User: The target is the ascorbate-specific PTS system EIIA component from Bacillota.

Target sequence: MASVLQKIVERGHYKFVDSVSSWQEAVKLSTESLVKTGYVDEDYYKQIVSCIEEYGPYVVFDHYVAMPHSQEDASGVHKTSVGFMRVKEDVDFGVDEDGERKVARLFFTLASCNPDEHTDNIASLMGIFTNEPLLDALMEAETPEDILAAEEKYPCEEDF

Starting minibinder: SEEKKQKVKDRMKEVLAENRAALKRVEESEDGGNKEEQYAQVLKNLYAKLGAAMKLRGRIRRQ

Predicted starting complex, target first:
């Protein structure tokens, strides 16, 4: 069974950039591979940006990782997938409601129209997000082959 | 500690298992009801519970 990282590479749902001008730009860019392949509409990112502006940077977790998603059923999603983007420079989302600074370099952007497949994708991402050596390797990735090499070197230990 | 980190992972697994069970109940429901709204509520609950677990893990890592 293909891992979520293998699916990202196979579907072309990845992007590598050096820097972005704002976290809003990061969210937009993180959806572009999904737009180009017909998985989401061009304006899908706007729902995610609106949610972050309303609720704060709830999508940003520890160890430089973000999981952009809408808090509601997202319109404009035609197929379920996860998009990957690595940014070389820190992307600053500001401070959350607890005063903690939220910074990311890795973006795993969710697109859901199938609830079971979506749950399986999130489960796989929990394995990745708790595998800090894998996250470190992904932050250095420059090519889709680097993504697969990182997974081979630091495989996730168990299913979620 | 590694023991505390494993407890957070175990909580995440529990949340995901509960989510899969909740999805099955919505799918198998014959009340008619608003299934799209029920699926949306299941997803909201998943994000809230996993978000809480991820926030706790971040604090353990920094300590």
């Amino acid at each position: 069974m293909a891992s979520v990282l293998q699916k990202i590479v196979e579907r072309g749902h990845y992007k590598f950039v050096d820097s972005v001008s704002s976290w809003q730009e990061a969210v937009k860019l993180s959806t572009e591979s999904l737009v180009k392949t017909g998985y989401v509409d061009e304006d899908y990112y706007k729902q995610i940006v609106s949610c972050i502006e309303e609720y704060g940077p709830y999508v940003v977790f520890d160890h430089y990782v973000a999981m952009p998603h809408s808090q509601e059923d997202a319109s404009g999603v035609h197929k379920t997938s996860v998009g990957f983007m690595r940014v070389k420079e820190d992307v600053d989302f500001g401070v959350d409601e607890d005063g903690e600074r939220k910074v990311a370099r890795l973006f795993f952007t969710l697109a859901s129209c199938n609830p079971d497949e979506h749950t399986d994708n999130i489960a796989s991402l929990m394995g990745i997000f708790t595998n800090e050596p894998l996250l470190d390797a992904l932050m250095e990735a420059e090519t889709p082959e680097d993504i697969l090499a990182a997974e081979e070197k630091y495989p996730c230990e168990e299913d979620f | 500690s590694e023991e505390k980190k494993q407890k957070v992972k175990d909580r995440m697994k529990e949340v995901l298992a509960e989510n899969r069970a909740a999805l099955k109940r919505v799918e198998e429901s014959e009340d008619g009801g608003n299934k799209e709204e029920q699926y949306a509520q299941v997803l909201k609950n998943l994000y809230a519970k996993l978000g809480a677990a991820m926030k706790l893990r971040g604090r353990i890592r920094r300590q």

Model: All structures and binding outcomes here come from a model rather than from measurement.

User: What does Lys13Leu + Lys55Tyr do to the binder? Lys13, in helix 1, pairs with target Glu158 and touches Phe160; Lys55, in helix 2, pairs with target Asp98.

Model: It is predicted to be very harmful, so the starting binder remains the parent sequence. Leu13 keeps only target Phe160, and Tyr55 just grazes Asp96 and Lys102. Removing positive charge beside acidic loops may be the cost, though the swaps cannot be separated.

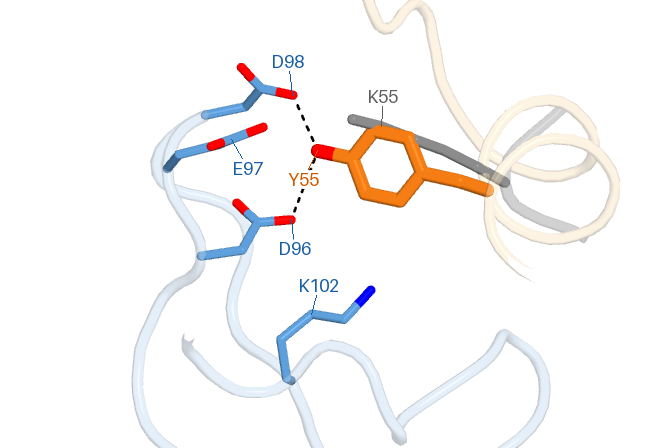
Lys55Tyr near target Asp96, Glu97, Asp98 and Lys102, with the old side chain gray, the new one orange and target residues blue. Only one of the repeated predictions is pictured each time, with dashes for its possible hydrogen bonds; only those that persist from model to model count as bonds in the text.

User: And Arg20Glu + Lys44Arg? Arg20 touches target Thr119, pairs with Asp120 and hydrogen-bonds to the Phe160 backbone. Lys44 brushes target Gln71.

Model: This design is also predicted to be very harmful and is dropped. Arg44 gains a hydrogen bond to the backbone of target Gln71, but Glu20 puts negative charge beside Asp120, and repulsion is a likely culprit.

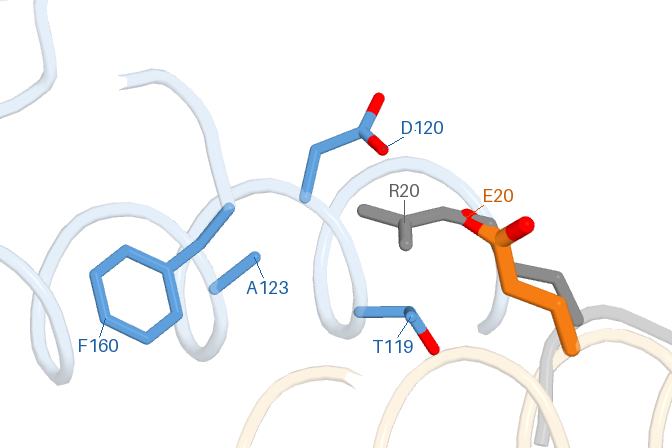
Arg20Glu with target Thr119, Asp120, Ala123 and Phe160.

User: What about Arg20Tyr + Glu36Arg, changing that same arginine and a helix 2 glutamate that skims target Asp73?

Model: The pair is predicted to be very harmful and is discarded. The binder shifts: Tyr20 meets target Pro115, Arg36 pairs with target Glu54 and Glu72, and helix 1 loses Thr130. The new salt bridges apparently cannot make up for the displacement.

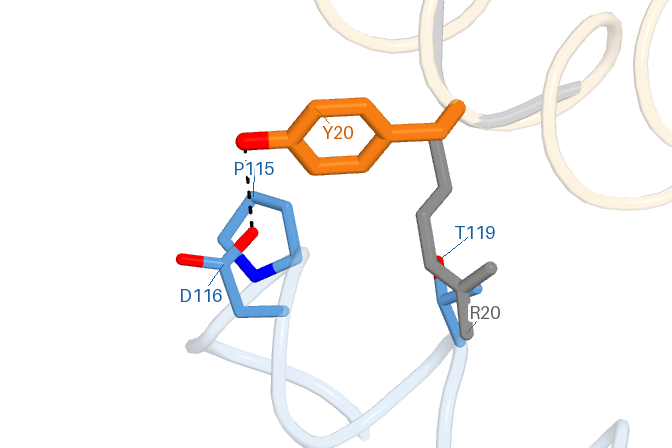
Arg20Tyr near target Pro115, Asp116 and Thr119, with the old binder overlaid on the new pose.

User: How does Lys13Met + Tyr47Gln fare? Lys13 has its salt bridge to target Glu158, while Tyr47, in helix 2, lies against target His69 and Leu110 and hydrogen-bonds to His118.

Model: Great harm is predicted, and the parent sequence stands. The binder moves, leaving Met13 with only target Phe160 and Gln47 with Ser70. Losing the lysine's charge, the ring's hydrophobic surface, or both could explain it.

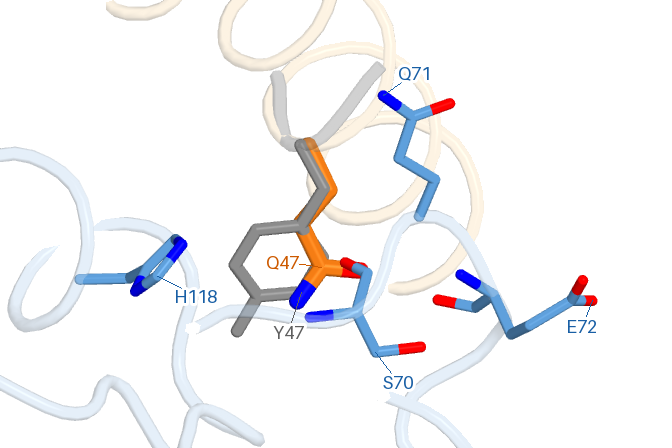
Tyr47Gln near target Ser70, Gln71, Glu72 and His118, with the old binder overlaid on the new pose.

User: Next is Leu16Ile + Leu43Phe. Leu16, in helix 1, rests on target Ala123 and Phe160, and Leu43, in helix 2, on His118.

Model: This is predicted to be plainly helpful and becomes the parent sequence. Ile16 adds target Met126, while Phe43 spreads across Pro115, His118, Thr119 and Ile122. Fuller coverage of that target helix probably helps, though neither swap can be credited alone.

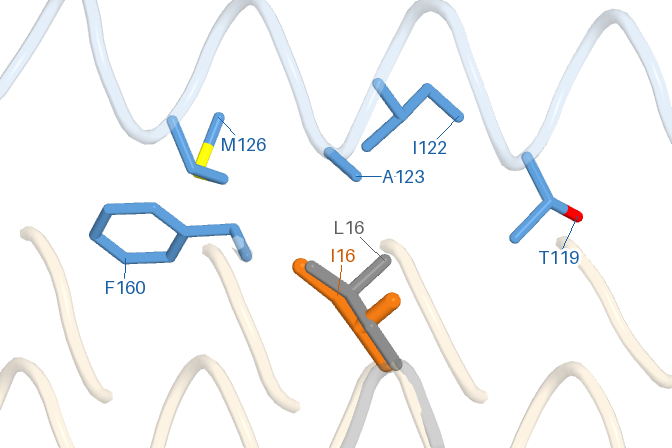
Leu16Ile with target Thr119, Ile122, Ala123, Met126 and Phe160.

User: Leu23 and Tyr39 approach target Pro115 from different helices. What comes of Leu23Met + Tyr39Met?

Model: They are predicted to be harmless, with no gain to carry forward. Both methionines keep target Pro115, and Met23 also reaches Asp116 and Thr119. The proline seems content with different nonpolar partners.

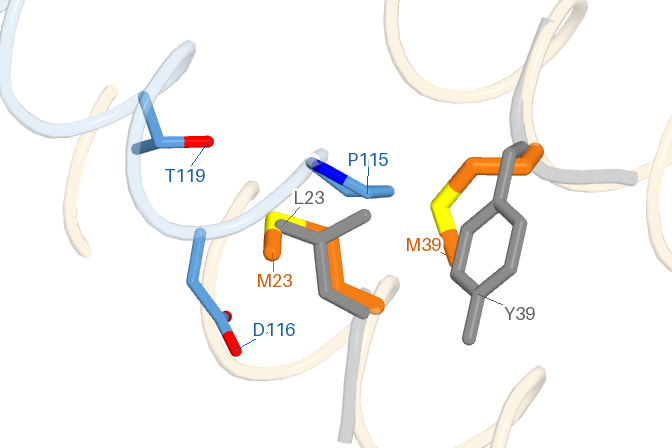
Leu23Met + Tyr39Met around target Pro115, Asp116 and Thr119.

User: And Leu23Val + Ala53Leu? Leu23 touches target Pro115, while Ala53, in helix 2, has no lasting target contact.

Model: The design is predicted to be plainly helpful and takes over as the parent sequence. Val23 keeps target Pro115, Leu53 still has no steady partner, and binder Lys9 gains a salt bridge to target Glu157. These contacts do not clearly explain the gain; better packing within the binder is one possibility.

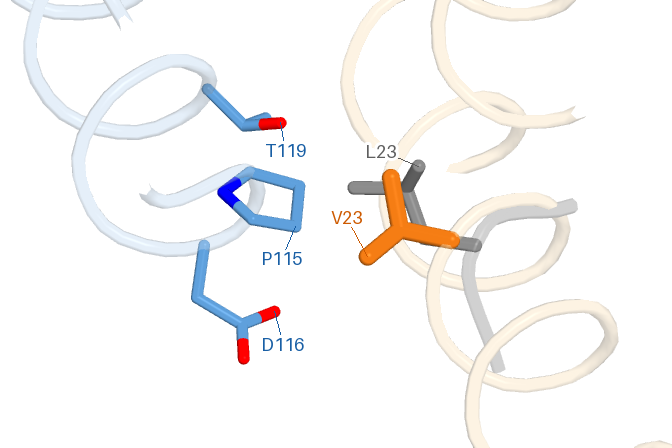
Leu23Val beside target Pro115, Asp116 and Thr119.

User: What about Lys9Met + Arg61Phe? Lys9 touches target Thr130 and Phe160 and pairs with Glu157. Arg61, late in helix 2, pairs with target Asp62 and Glu132 and hydrogen-bonds to His63.

Model: The prediction is harmless, leaving the parent sequence unchanged. Met9 lies against target Thr130, Glu158 and Phe160, while Phe61 only skims Glu132. The lost salt bridges seem dispensable, perhaps because water competes for exposed charges.

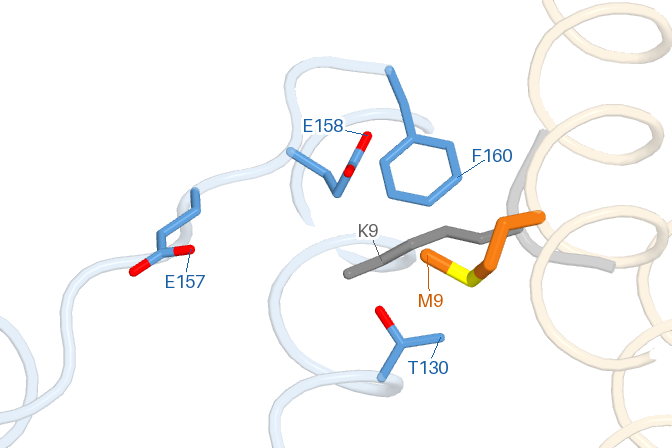
Lys9Met with target Thr130, Glu157, Glu158 and Phe160.

User: How about Lys7Arg + Glu27Arg in helix 1? Lys7 has no steady target contact, and Glu27 sits near the like charge of target Asp116.

Model: These swaps are predicted to be harmless and are not kept. Arg7 still has no partner, while Arg27 pairs with target Asp116. Turning repulsion into attraction seems to matter little at this spot.

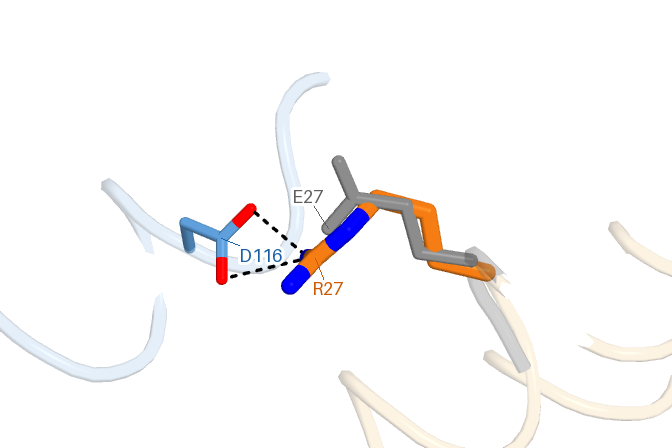
Glu27Arg beside target Asp116.

User: And Glu27Phe + Arg61Lys, replacing the acid near target Asp116 and the arginine at Asp62, His63 and Glu132?

Model: Again the prediction is harmless, and the parent sequence stays. Phe27 finds no lasting contact, and Lys61 reproduces the arginine's interactions, as its shared positive charge would suggest.

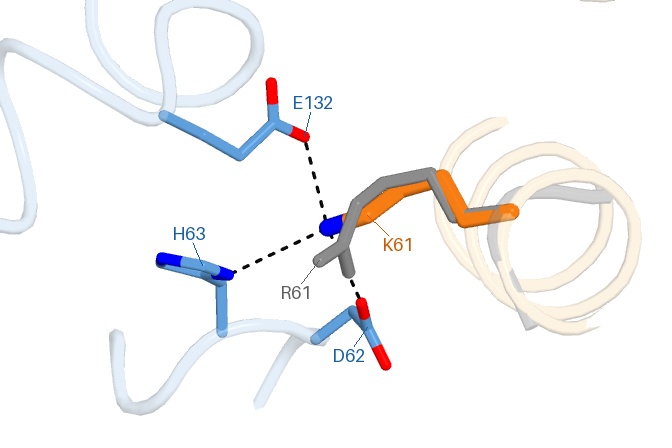
Arg61Lys with target Asp62, His63 and Glu132.

User: What of Glu27Arg + Lys55Ile? Glu27 still neighbors target Asp116, and Lys55 now pairs with Asp96, Glu97 and Asp98.

Model: The combination is predicted to be harmless but is not adopted. Arg27 pairs with target Asp116, while Ile55 loses touch with the acidic loop. Lys55 thus looks dispensable, so the earlier harm may trace to Lys13Leu or to the tyrosine itself.

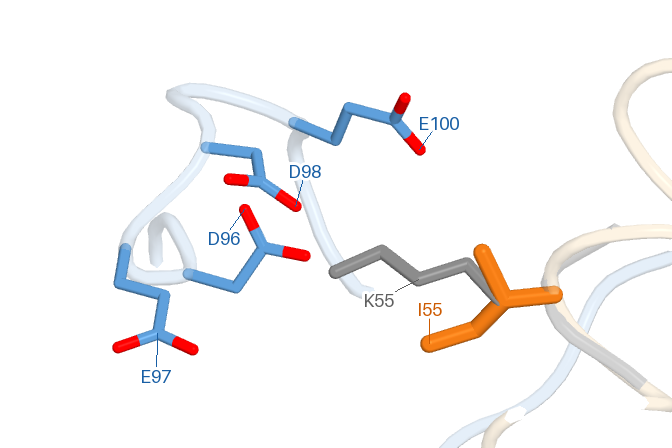
Lys55Ile near target Asp96, Glu97, Asp98 and Glu100.

User: Next, Leu50Phe + Arg57Lys in helix 2. Leu50 touches target Met126; Arg57 lies against Thr130, hydrogen-bonds to its backbone and pairs with Glu132.

Model: They are predicted to be harmless, so the parent sequence holds. Phe50 reaches target Met67, Ile122, Met126 and Phe129, and Lys57 pairs with Asp62 and Glu132. The hydrophobic patch seems to have room for a ring without rewarding it.

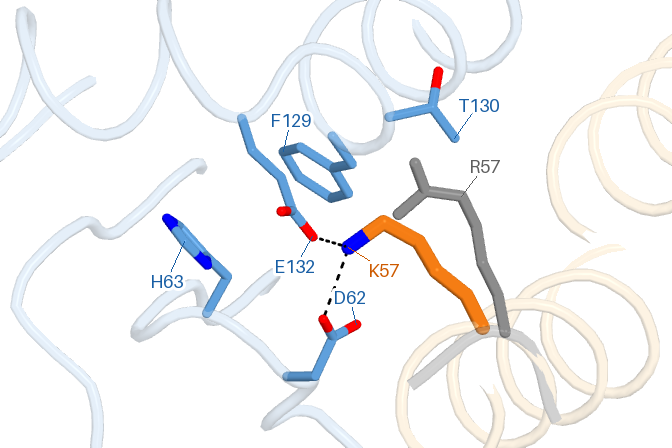
Arg57Lys among target Asp62, His63, Phe129, Thr130 and Glu132.

User: What does Met12Leu + Arg20Met do? Met12, in helix 1, touches target Thr130 and Phe160; Arg20 touches Thr119 and pairs with Asp120.

Model: This design is predicted to be harmless and is not kept. Leu12 retains only target Phe160, and Met20 only Thr119. The Asp120 salt bridge appears optional, so the harm seen with Glu20 and Tyr20 more likely reflects repulsion, bulk or the accompanying swaps.

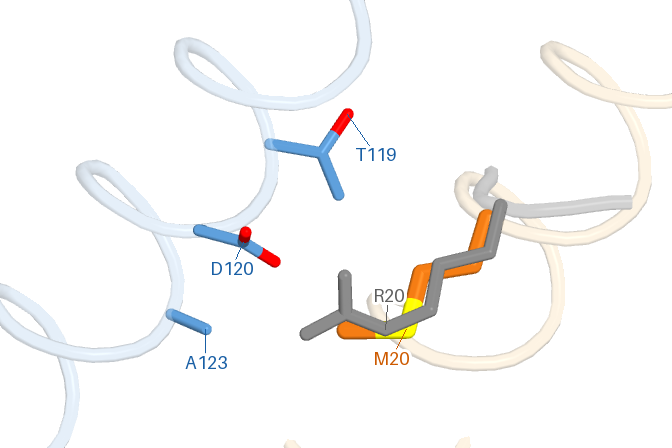
Arg20Met with target Thr119, Asp120 and Ala123.

User: And Phe43Arg + Arg57Met? Phe43 covers target Pro115, His118, Thr119 and Ile122, while Arg57 holds Thr130 and Glu132.

Model: The predicted effect is harmless, and the parent sequence remains. Arg43 keeps only target His118, and Met57 just brushes Thr130. The contacts do not explain this tolerance, but it suggests the ring at 43 is not essential.

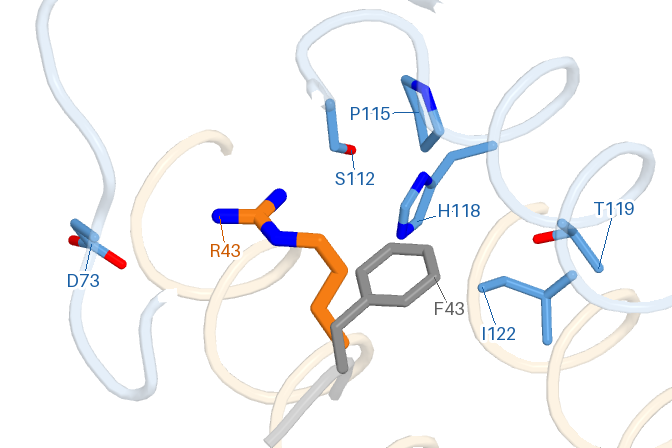
Phe43Arg near target Pro115, His118, Thr119 and Ile122.

User: What about Arg57Tyr + Arg61Lys? Both arginines pair with target Glu132; Arg57 also meets Thr130, and Arg61 meets Asp62 and His63.

Model: Both together are predicted to be harmless, and neither is carried forward. Tyr57 hydrogen-bonds to target Glu132 and the Thr130 backbone. Lys61 keeps His63 and touches Glu132, without its salt bridges. This region seems not to depend on charge pairing.

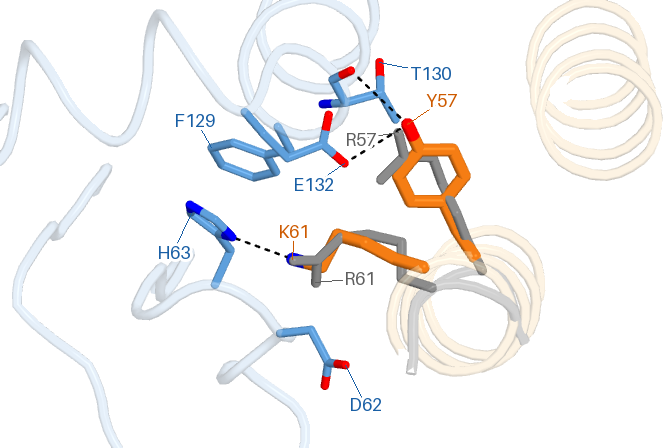
Arg57Tyr + Arg61Lys with target Asp62, His63, Thr130 and Glu132.

User: How does Ile16Leu + Arg59His fare? Ile16 touches target Ala123, Met126 and Phe160; Arg59, in helix 2, pairs with Asp98 and Glu100.

Model: It is predicted to be harmless, leaving the parent sequence in place. Leu16 gives up target Met126, and His59 hydrogen-bonds to Glu100. Either branched hydrophobic side chain seems to suit position 16.

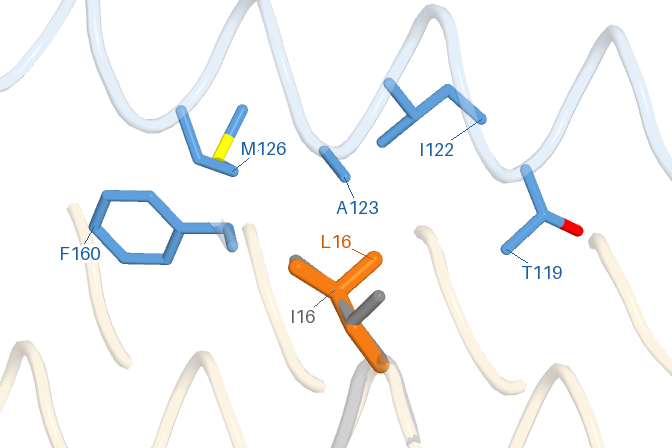
Ile16Leu with target Ala123, Met126 and Phe160.

User: And Tyr39Leu + Tyr47Leu? Tyr39 rests on target Pro115, while Tyr47 touches His69 and hydrogen-bonds to His118.

Model: These are predicted to be harmless and are not retained. Leu39 keeps target Pro115, and Leu47 nestles against His69 and Ile122. Nonpolar bulk at 47 may matter more than the hydrogen bond.

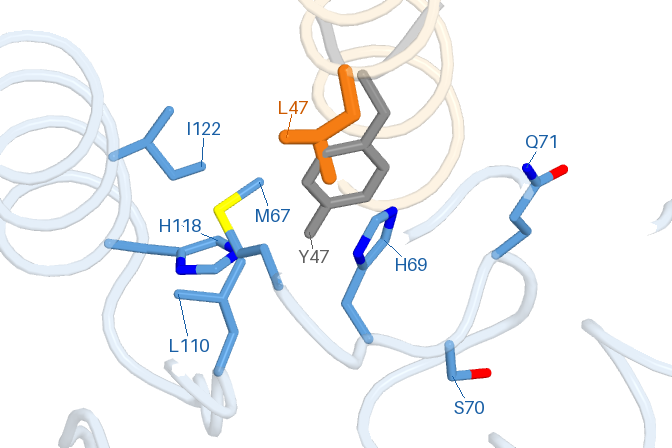
Tyr47Leu near target His69, Leu110, His118 and Ile122.

User: What about Val23Ser + Glu27Gln, where Val23 touches target Pro115 and Glu27 neighbors Asp116?

Model: A harmless result is predicted, so the parent sequence stays. Ser23 only grazes target Thr119, and Gln27 skims Asp116. This end of helix 1 probably contributes little directly.

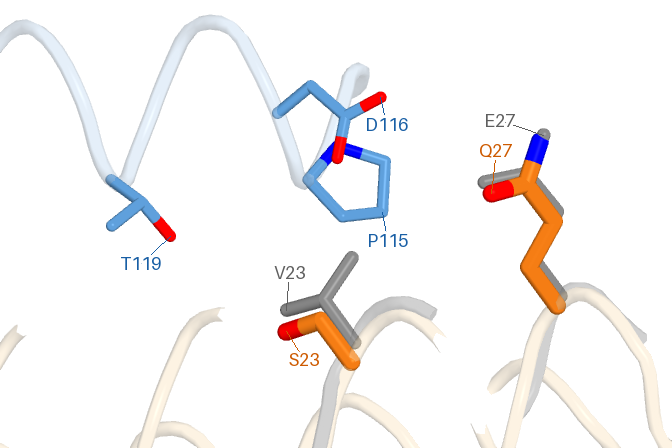
Val23Ser + Glu27Gln near target Pro115, Asp116 and Thr119.

User: And Phe43Trp + Tyr47Lys? Phe43 spans target Pro115, His118, Thr119 and Ile122, and Tyr47 meets His69 and His118.

Model: The design is predicted to be very harmful and is dropped. Trp43 keeps only target Pro115 and His118, while Lys47 touches His69 and hydrogen-bonds to the Ser70 backbone. As with glutamine, a polar group at 47 may suit this site poorly, though tryptophan's bulk could also contribute.

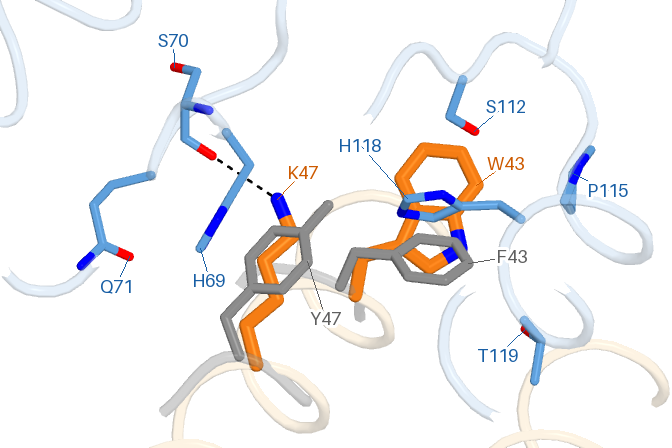
Phe43Trp + Tyr47Lys near target His69, Ser70, Pro115 and His118.

User: Which design comes out best, and what does this target want?

Model: The best carries Leu16Ile + Leu23Val + Leu43Phe + Ala53Leu. It is predicted to bind better than the starting binder, with a confidently modelled interface.

Final sequence: SEEKKQKVKDRMKEVIAENRAAVKRVEESEDGGNKEEQYAQVFKNLYAKLGALMKLRGRIRRQ

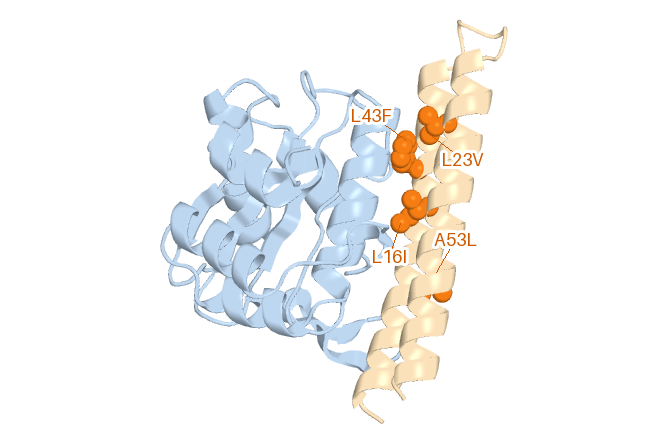
The final complex, with the target pale blue, the binder pale orange and side chains that differ from the start as orange spheres.

The predictions favor nonpolar coverage of the target surface from Pro115 to Thr130, together with Phe160. Binder Met12, Ile16, Phe43, Leu46, Leu50 and Met54 provide much of it. Isoleucine or leucine suits 16, and leucine or phenylalanine suits 50. Phe43, Val23 and Leu53 all arrive with gains, although 43 and 23 also tolerate polar replacements.

Binder position 47 favors tyrosine or leucine beside target His69. Lys13 is worth keeping near the target's acidic tail, since both designs replacing it fare much worse, and position 20 accepts arginine or methionine. Positive charges at 9, 55, 57, 59 and 61 complement target acids but appear replaceable, and adding one at 27 brings no predicted gain.

The predictions argue against glutamine or lysine at 47, glutamate or tyrosine at 20, and possibly tryptophan at 43, tyrosine at 55 or arginine at 36. Each of these warnings comes from paired swaps, so the blame on any one residue remains an inference.